Researcher: How does a nanobody grip a surface where greasy side chains lie among charges of both signs, bordered by polar loops? That is the problem on cell envelope opacity-associated protein A from Vibrio, or possibly one domain of it.

The target sequence is MSEQRTQAQTALKSSAWQEYVVRQGDTLSQVFRNNELPLTDINALVKVEGSDKPLSQIQAGQLIRFKLAENGQLDILQLERNNQSVMFFRLSDGGFGRSK

The starting nanobody is QVQLQESGGGLVQPGGSLRLSCAASGSSLRIARAGWYRQAPGKQREQVATIISPSGINYADSVKGRFTISRDNAKNTVYLQMNSLKPEDTAVYYCNAVVSIGGREFEESWGQGTQVTVSS

Structure prediction before any mutation:
């Protein structure tokens, strides 16, 4: 019971989402730089983005939401397009998976 | 609001097996990611296994070949089958899920945890 304080604090911290609206001229690299996200995660995300290439074909005006894990690494990346969401999730092996 | 309830923990001998369950309750759920995490005393919480809809299963190296994550979509339940348990698997196991509750809305929820103890 008394040890649940750390769990609650961790849950609140890990539930924080950040948002970014893609600007004219932004590349995915610039989006990551502007949000202090490591460029190495871009390679892992692009490998699993699928044939419709939503991340490689990012467009101005699109909303990106993301969530960091408690260790500061990118955990979840959400891209909104055409009133639909494409989500990418950090995996146990350090890569990403795409969910529809 | 999505609620997660874990069950199936307990005391087991080394080499034994346990099956953890995590039932998600709420209306109009679509689970985008579910996973099992564990935290041993004095250590940070670590990711044990994840399952991503519609496919994609991943395990921590320490449990590969011994643990199996699965889901029953009809019951909105995620399972962790734990075989060949070792004392180092002793921890509180937490279920985590990210669910779509409509349109662009996603909700992350955590269970309260279930204790697994592997001891002679």
């Amino acid at each position: 019971m008394s040890e649940q304080r750390t769990q609650a604090q961790t849950a609140l911290k890990s539930s924080a989402w950040q948002e970014y609206v893609v600007r004219q001229g932004d590349t995915l690299s610039q989006v990551f730089r502007n949000n202090e996200l490591p460029l190495t995660d871009i390679n892992a995300l692009v490998k699993v983005e699928g044939s419709d290439k939503p991340l490689s074909q990012i467009q101005a005006g699109q909303l990106i939401r993301f969530k960091l894990a408690e260790n500061g690494q990118l955990d979840i990346l959400q891209l909104e397009r055409n009133n639909q969401s494409v989500m990418f999730f950090r995996l146990s092996d350090g890569g990403f998976g795409r969910s529809k | 609001q999505v609620q997660l309830q874990e069950s199936g923990g307990g005391l087991v001998q080394p080499g034994g097996s346990l099956r953890l369950s995590c039932a998600a309750s709420g209306s109009s759920l679509r689970i985008a990611r579910a996973g099992w995490y564990r935290q041993a005393p004095g250590k940070q919480r670590e990711q044990v296994a994840t399952i991503i809809s519609p496919s994609g299963i991943n395990y921590a190296d320490s449990v590969k070949g011994r643990f199996t994550i699965s889901r029953d979509n009809a019951k909105n339940t995620v399972y962790l089958q734990m075989n060949s348990l070792k004392p180092e698997d002793t921890a509180v196991y937490y279920c985590n899920a990210v669910v779509s509750i409509g349109g662009r809305e996603f909700e992350e929820s955590w269970g309260q945890g279930t204790q697994v103890t592997v001891s002679s």

Modeller: The structures and binding effects may look convincing, but all are computed and none is measured. Numbering runs sequentially along each chain, not by an antibody scheme. In the starting model, the binder's A32, I52 and V98 gather around the target's F89, while its R33, R104 and E108 pair with the target's D75, E80 and K67, respectively.

Researcher: The first round is R33P, in CDR1. What happens?

Modeller: It is predicted to bind worse. Arginine forms a salt bridge with the target's D75 and rests against I76 and F89. Proline has neither the charge nor the reach, and the variant cannot be placed reliably.

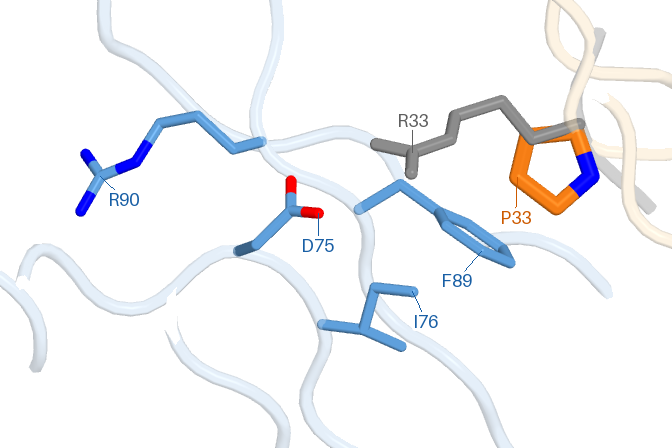
R33P on the earlier pose near target D75, I76 and F89, with the old side chain gray, the new one orange and target residues blue. Each close-up shows one of several predicted models, with close polar atoms joined by dashes; the description keeps to bonds found in a majority of the models.

Researcher: What about R30G/R33D/F106S/E108M?

Modeller: Predicted affinity decreases. R30 only grazes the target, but R33D puts an acid where arginine meets the target's D75. In CDR3, F106S removes a ring lying against the target's Q78, S85 and M87, and E108M gives up the charge paired with K67. The new arrangement is uncertain, and no substitution can be singled out.

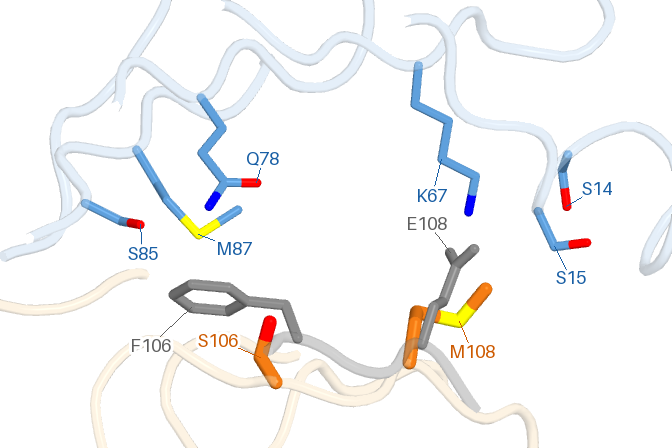
F106S and E108M on the earlier pose, near target K67, Q78, S85 and M87.

Researcher: And F106E alone?

Modeller: That is predicted to be harmful, with no dependable binding geometry. Glutamate is probably a poor substitute for an aromatic ring against the target's nonpolar M87.

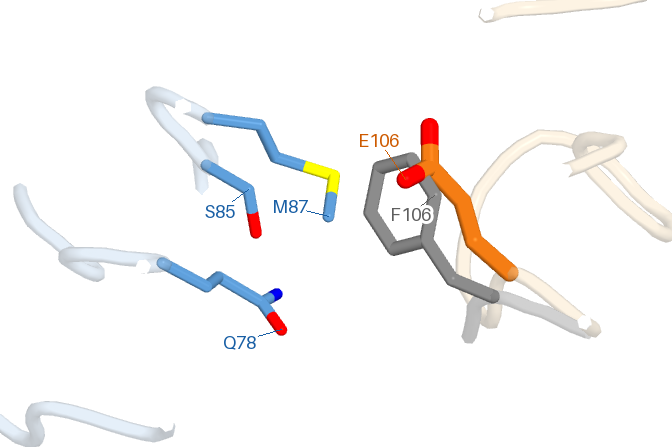
F106E on the earlier pose, beside target Q78, S85 and M87.

Researcher: How does R33S/I52V fare?

Modeller: The pair is predicted to destabilize the complex. Serine cannot make the salt bridge to the target's D75, and valine shortens a CDR2 side chain touching the target's F89, L91, G97 and S99. Either could matter, and the variant's contacts are unresolved.

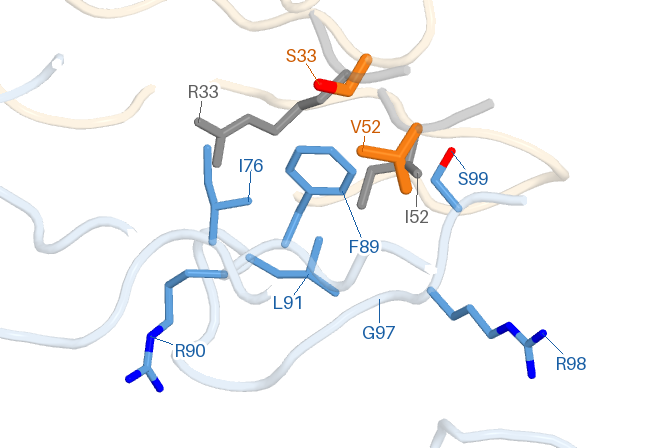
I52V and R33S on the earlier pose, near target I76, F89, L91 and G97.

Researcher: Next is R30Y/R33Y/R104K/E108W.

Modeller: This set is predicted to bind worse. Lysine keeps the charge that R104 offers the target's E80, but the rings at binder positions 33 and 108 cannot form salt bridges to D75 and K67. Added bulk apparently fails to compensate, though the model is too uncertain to show why.

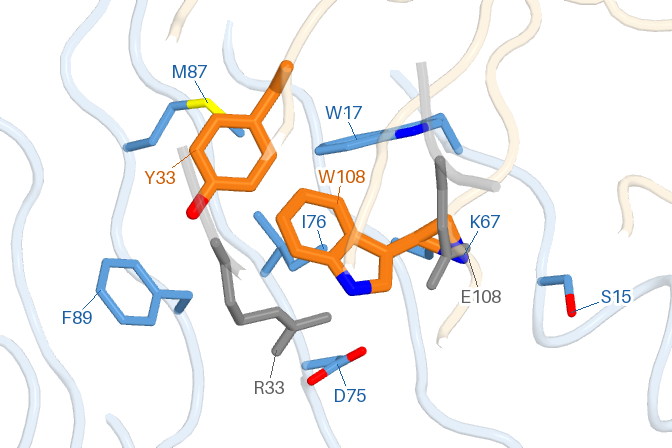
E108W and R33Y with target W17, K67, D75 and F89.

Researcher: What does R33G do?

Modeller: Predicted affinity falls, and the binder finds no convincing position. Glycine removes the side chain that reaches the target's D75, I76 and F89. Since rigid proline and flexible glycine both do worse, the missing arginine is the likeliest common cause.

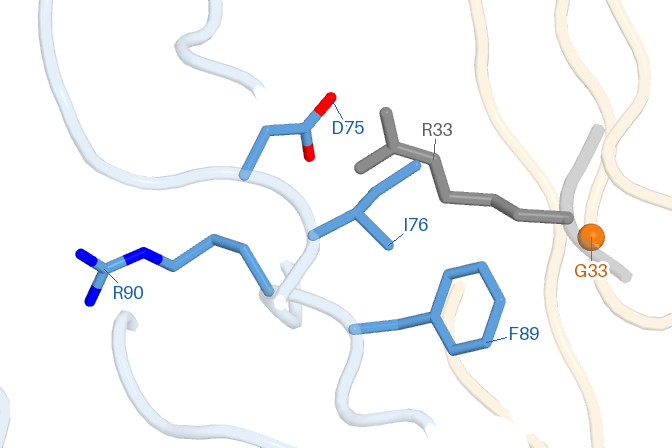
R33G with target D75, I76, F89 and R90.

Researcher: And N58S/G103R?

Modeller: It is predicted to bind far better and becomes the current lead. In CDR2, serine keeps asparagine's contact with the target's L91 and its hydrogen bonds to the backbone of S92 and D93. It no longer leans on S92, but adds a hydrogen bond to D93. In CDR3, R103 brushes the target's N83 and S85, where glycine made no lasting contact.

Elsewhere, the binder's R33 and Q47 gain hydrogen bonds to the target's R90 backbone, and its A49 backbone bonds to S92. A shorter residue 58 may let this loop settle closer, but the two substitutions are not separated.

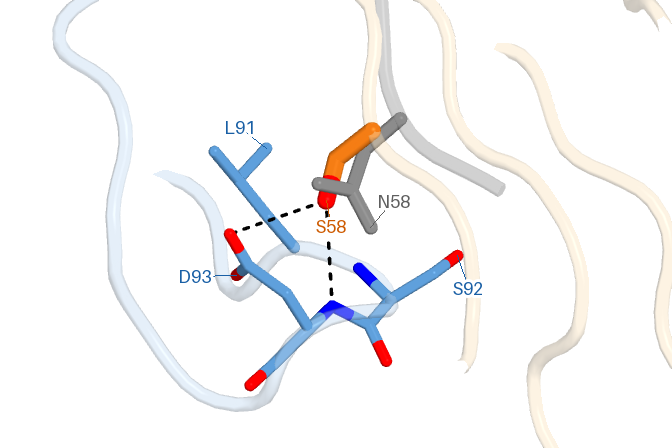
N58S beside target L91, S92 and D93.

Researcher: What about V99A, in CDR3?

Modeller: It is predicted to be helpful and joins the current lead. Neither valine nor alanine touches the target consistently, so contacts do not explain the gain. An effect on loop shape is one possibility.

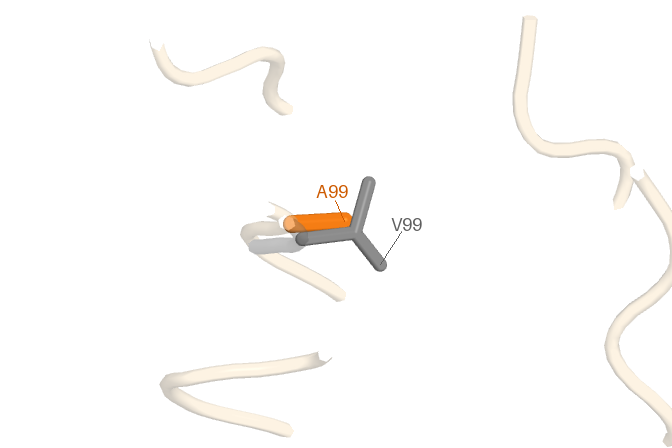
V99A, with no target residue close enough to draw.

Researcher: Then comes A32I/R33V/P54Q/Y59K.

Modeller: Predicted affinity decreases sharply, and no trustworthy complex emerges. Isoleucine may crowd the target's F89 where alanine fits, and valine cannot reproduce arginine's bonds to D75 and the R90 backbone. The binder's P54 and Y59 have little or no target contact, but their replacement could also contribute.

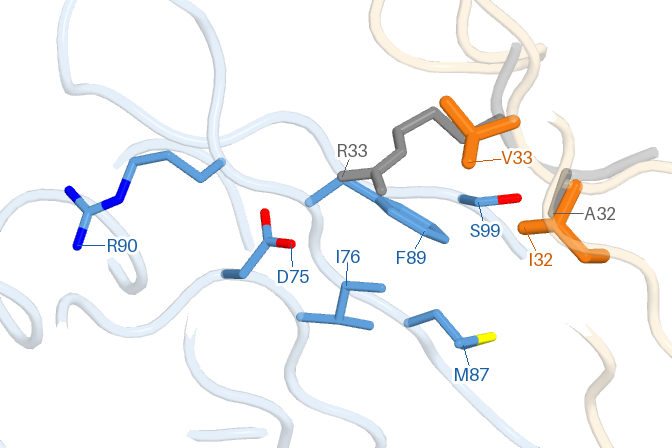
R33V and A32I with target D75, I76, F89 and R90.

Researcher: How about G56N/V98I?

Modeller: Together they are predicted to destabilize the complex greatly. The binder's V98 sits against the target's I76 and F89, where an extra carbon might not fit, while G56 in CDR2 makes no steady contact. With the variant's placement uncertain, this round cannot divide the blame.

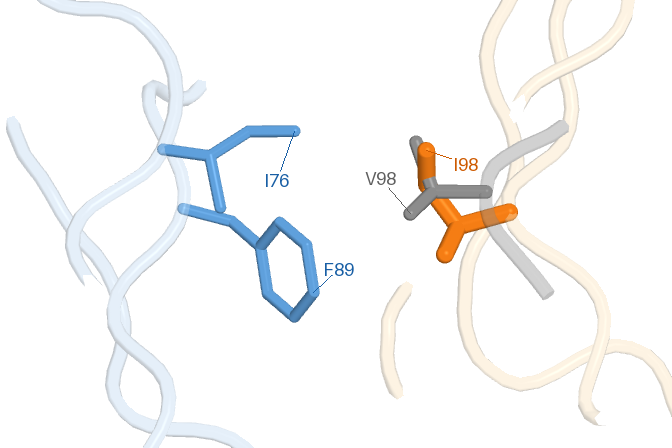
V98I on the earlier pose, beside target I76 and F89.

Researcher: And G56N by itself?

Modeller: It is predicted to bind far worse, again without a reliable geometry, so the previous loss need not come from V98I. Glycine has no target contact to lose. It may allow a backbone shape that this particular design needs, but that is conjecture.

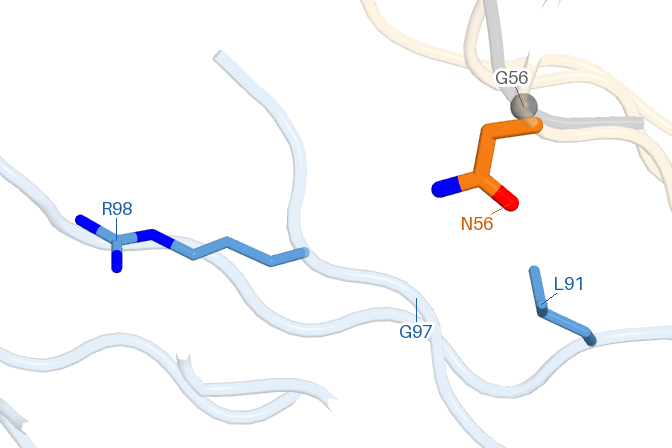
G56N on the earlier pose, near target L91, G97 and R98.

Researcher: What happens with T50I, in CDR2?

Modeller: It is predicted to be harmful. Threonine touches the target's L91 and hydrogen bonds to S92 through both side chain and backbone. Isoleucine keeps only the L91 contact. The binder's Q47 picks up bonds to S92, but its A49 loses that link and its R33 releases the R90 backbone. The hydroxyl seems to hold a wider network together.

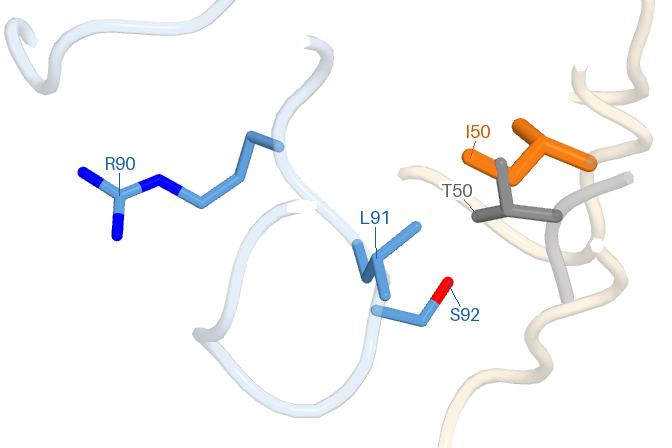
T50I beside target R90, L91 and S92.

Researcher: And I52S/Y59L?

Modeller: Predicted affinity drops steeply, leaving the binding mode unclear. I52 covers the target's F89, L91 and G97, whereas Y59 only skims S92 and D93. Putting small, polar serine on that greasy patch is the likelier cause, though it is not isolated.

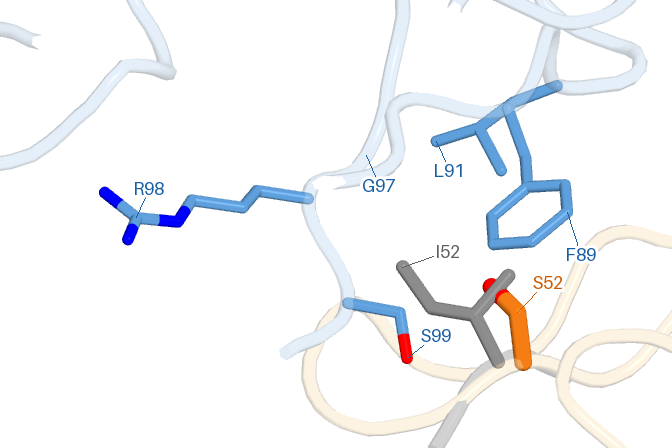
I52S with target F89, L91, G97 and S99.

Researcher: What about G56N/G102S/E105I/F106Y?

Modeller: This combination is predicted to stabilize the complex, and all four substitutions enter the current lead. Y106 keeps the contacts with the target's W17 and M87 that phenylalanine has in the preceding lead, but leaves Q78. N56 lightly meets the target's L91, G97 and R98, while S102 and I105 in CDR3 make no lasting contact, like their predecessors. The binder's S53 loses a backbone bond to the target's S99.

These contacts do not account for the gain. G56N alone is predicted to be very harmful, so its effect appears to depend on the accompanying substitutions.

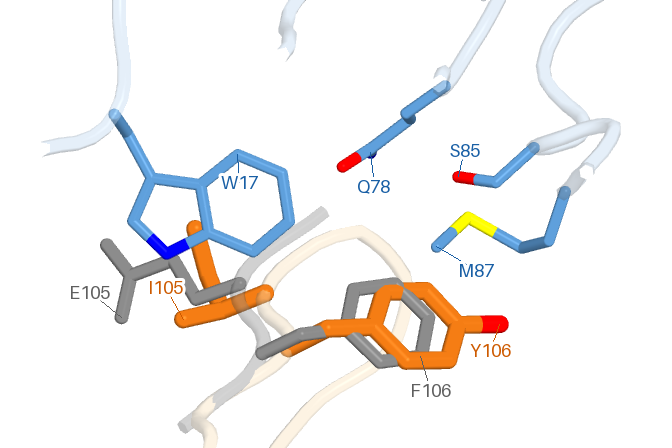
F106Y and E105I with target W17, Q78, S85 and M87.

Researcher: What does S100Q do, in CDR3?

Modeller: It is predicted to be harmless, with essentially no change, and the current lead keeps serine. Neither side chain engages the target steadily, which fits the neutral result.

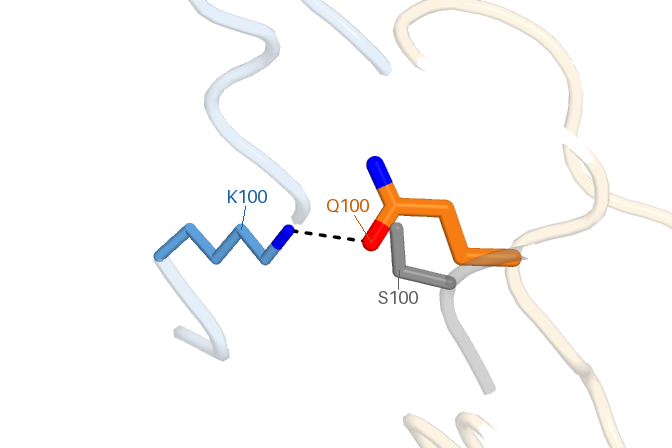
S100Q near target K100.

Researcher: How does T50V/N56L/R104N/Y106W fare?

Modeller: It is predicted to bind much worse. Valine, like isoleucine earlier, loses threonine's bonds to the target's S92, and it hardly reaches L91. N104 gives up arginine's contact with the target's E80 and backbone bond to Q78. W106 keeps the target's M87 but loses W17. L56 settles against the target's G97, apparently too little to offset these losses, whose separate costs are unknown.

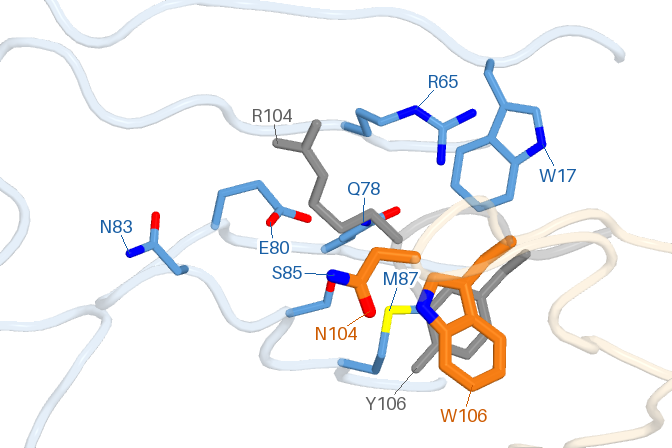
Y106W and R104N with target W17, Q78, E80 and M87.

Researcher: And A32M/I52T/S58H/Y59I?

Modeller: The set is predicted to be strongly harmful, and its contacts cannot be assigned. Methionine adds bulk beside the target's F89, threonine brings polarity to the F89 and L91 patch, and histidine replaces the small serine bonded to S92 and D93. Any of these could be responsible, as could the more peripheral Y59I.

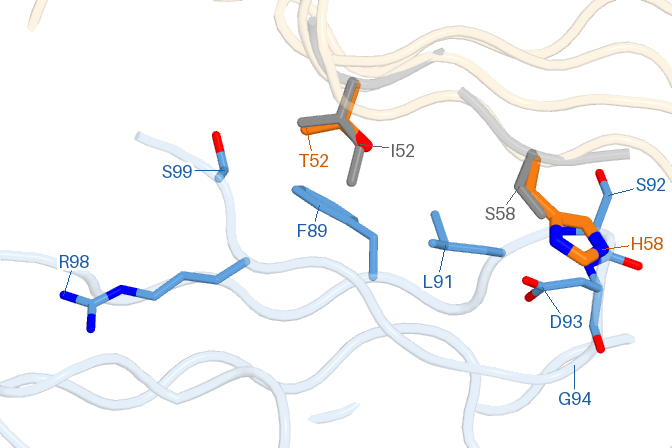
S58H and I52T on the earlier pose, near target F89, L91, S92 and D93.

Researcher: Which design comes out best overall?

Modeller: The one carrying G56N/N58S/V99A/G102S/G103R/E105I/F106Y. It is predicted to bind far better than the start, with a confidently modelled interface.

Its sequence is QVQLQESGGGLVQPGGSLRLSCAASGSSLRIARAGWYRQAPGKQREQVATIISPSNISYADSVKGRFTISRDNAKNTVYLQMNSLKPEDTAVYYCNAVASISRRIYEESWGQGTQVTVSS

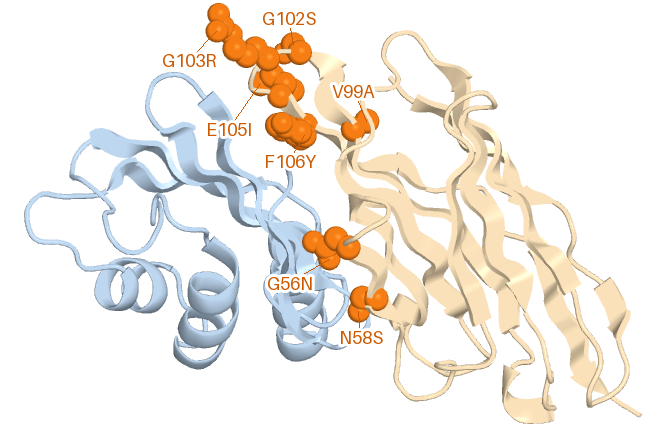
The final complex, with the target pale blue, the binder pale orange and side chains that differ from the start as orange spheres.

Researcher: So what does this target want from a binder?

Modeller: The predictions favor compact nonpolar side chains around the target's F89, supplied by A32, I52 and V98, with I52 also covering L91. They favor arginine at binder position 33, reaching the target's D75 and R90 backbone. Along the target's S92 and D93 loop, they favor the small hydroxyl side chains of T50 and S58, supported by framework residues Q47 and A49.

At binder position 106, phenylalanine or tyrosine suits the target's W17 and M87. The binder's R104 lies against E80, and its R45 and E108 form salt bridges with E70 and K67, though these are not tested individually.

The predictions argue against removing the binder's R33, making position 50 purely hydrophobic or putting an acid at 106. Shrinking residue 52 and enlarging residue 32 also look unfavorable, but only on evidence from combined substitutions. Positions with little target contact still need care: A99 is favored, while N56 appears only in an improved design when other substitutions accompany it.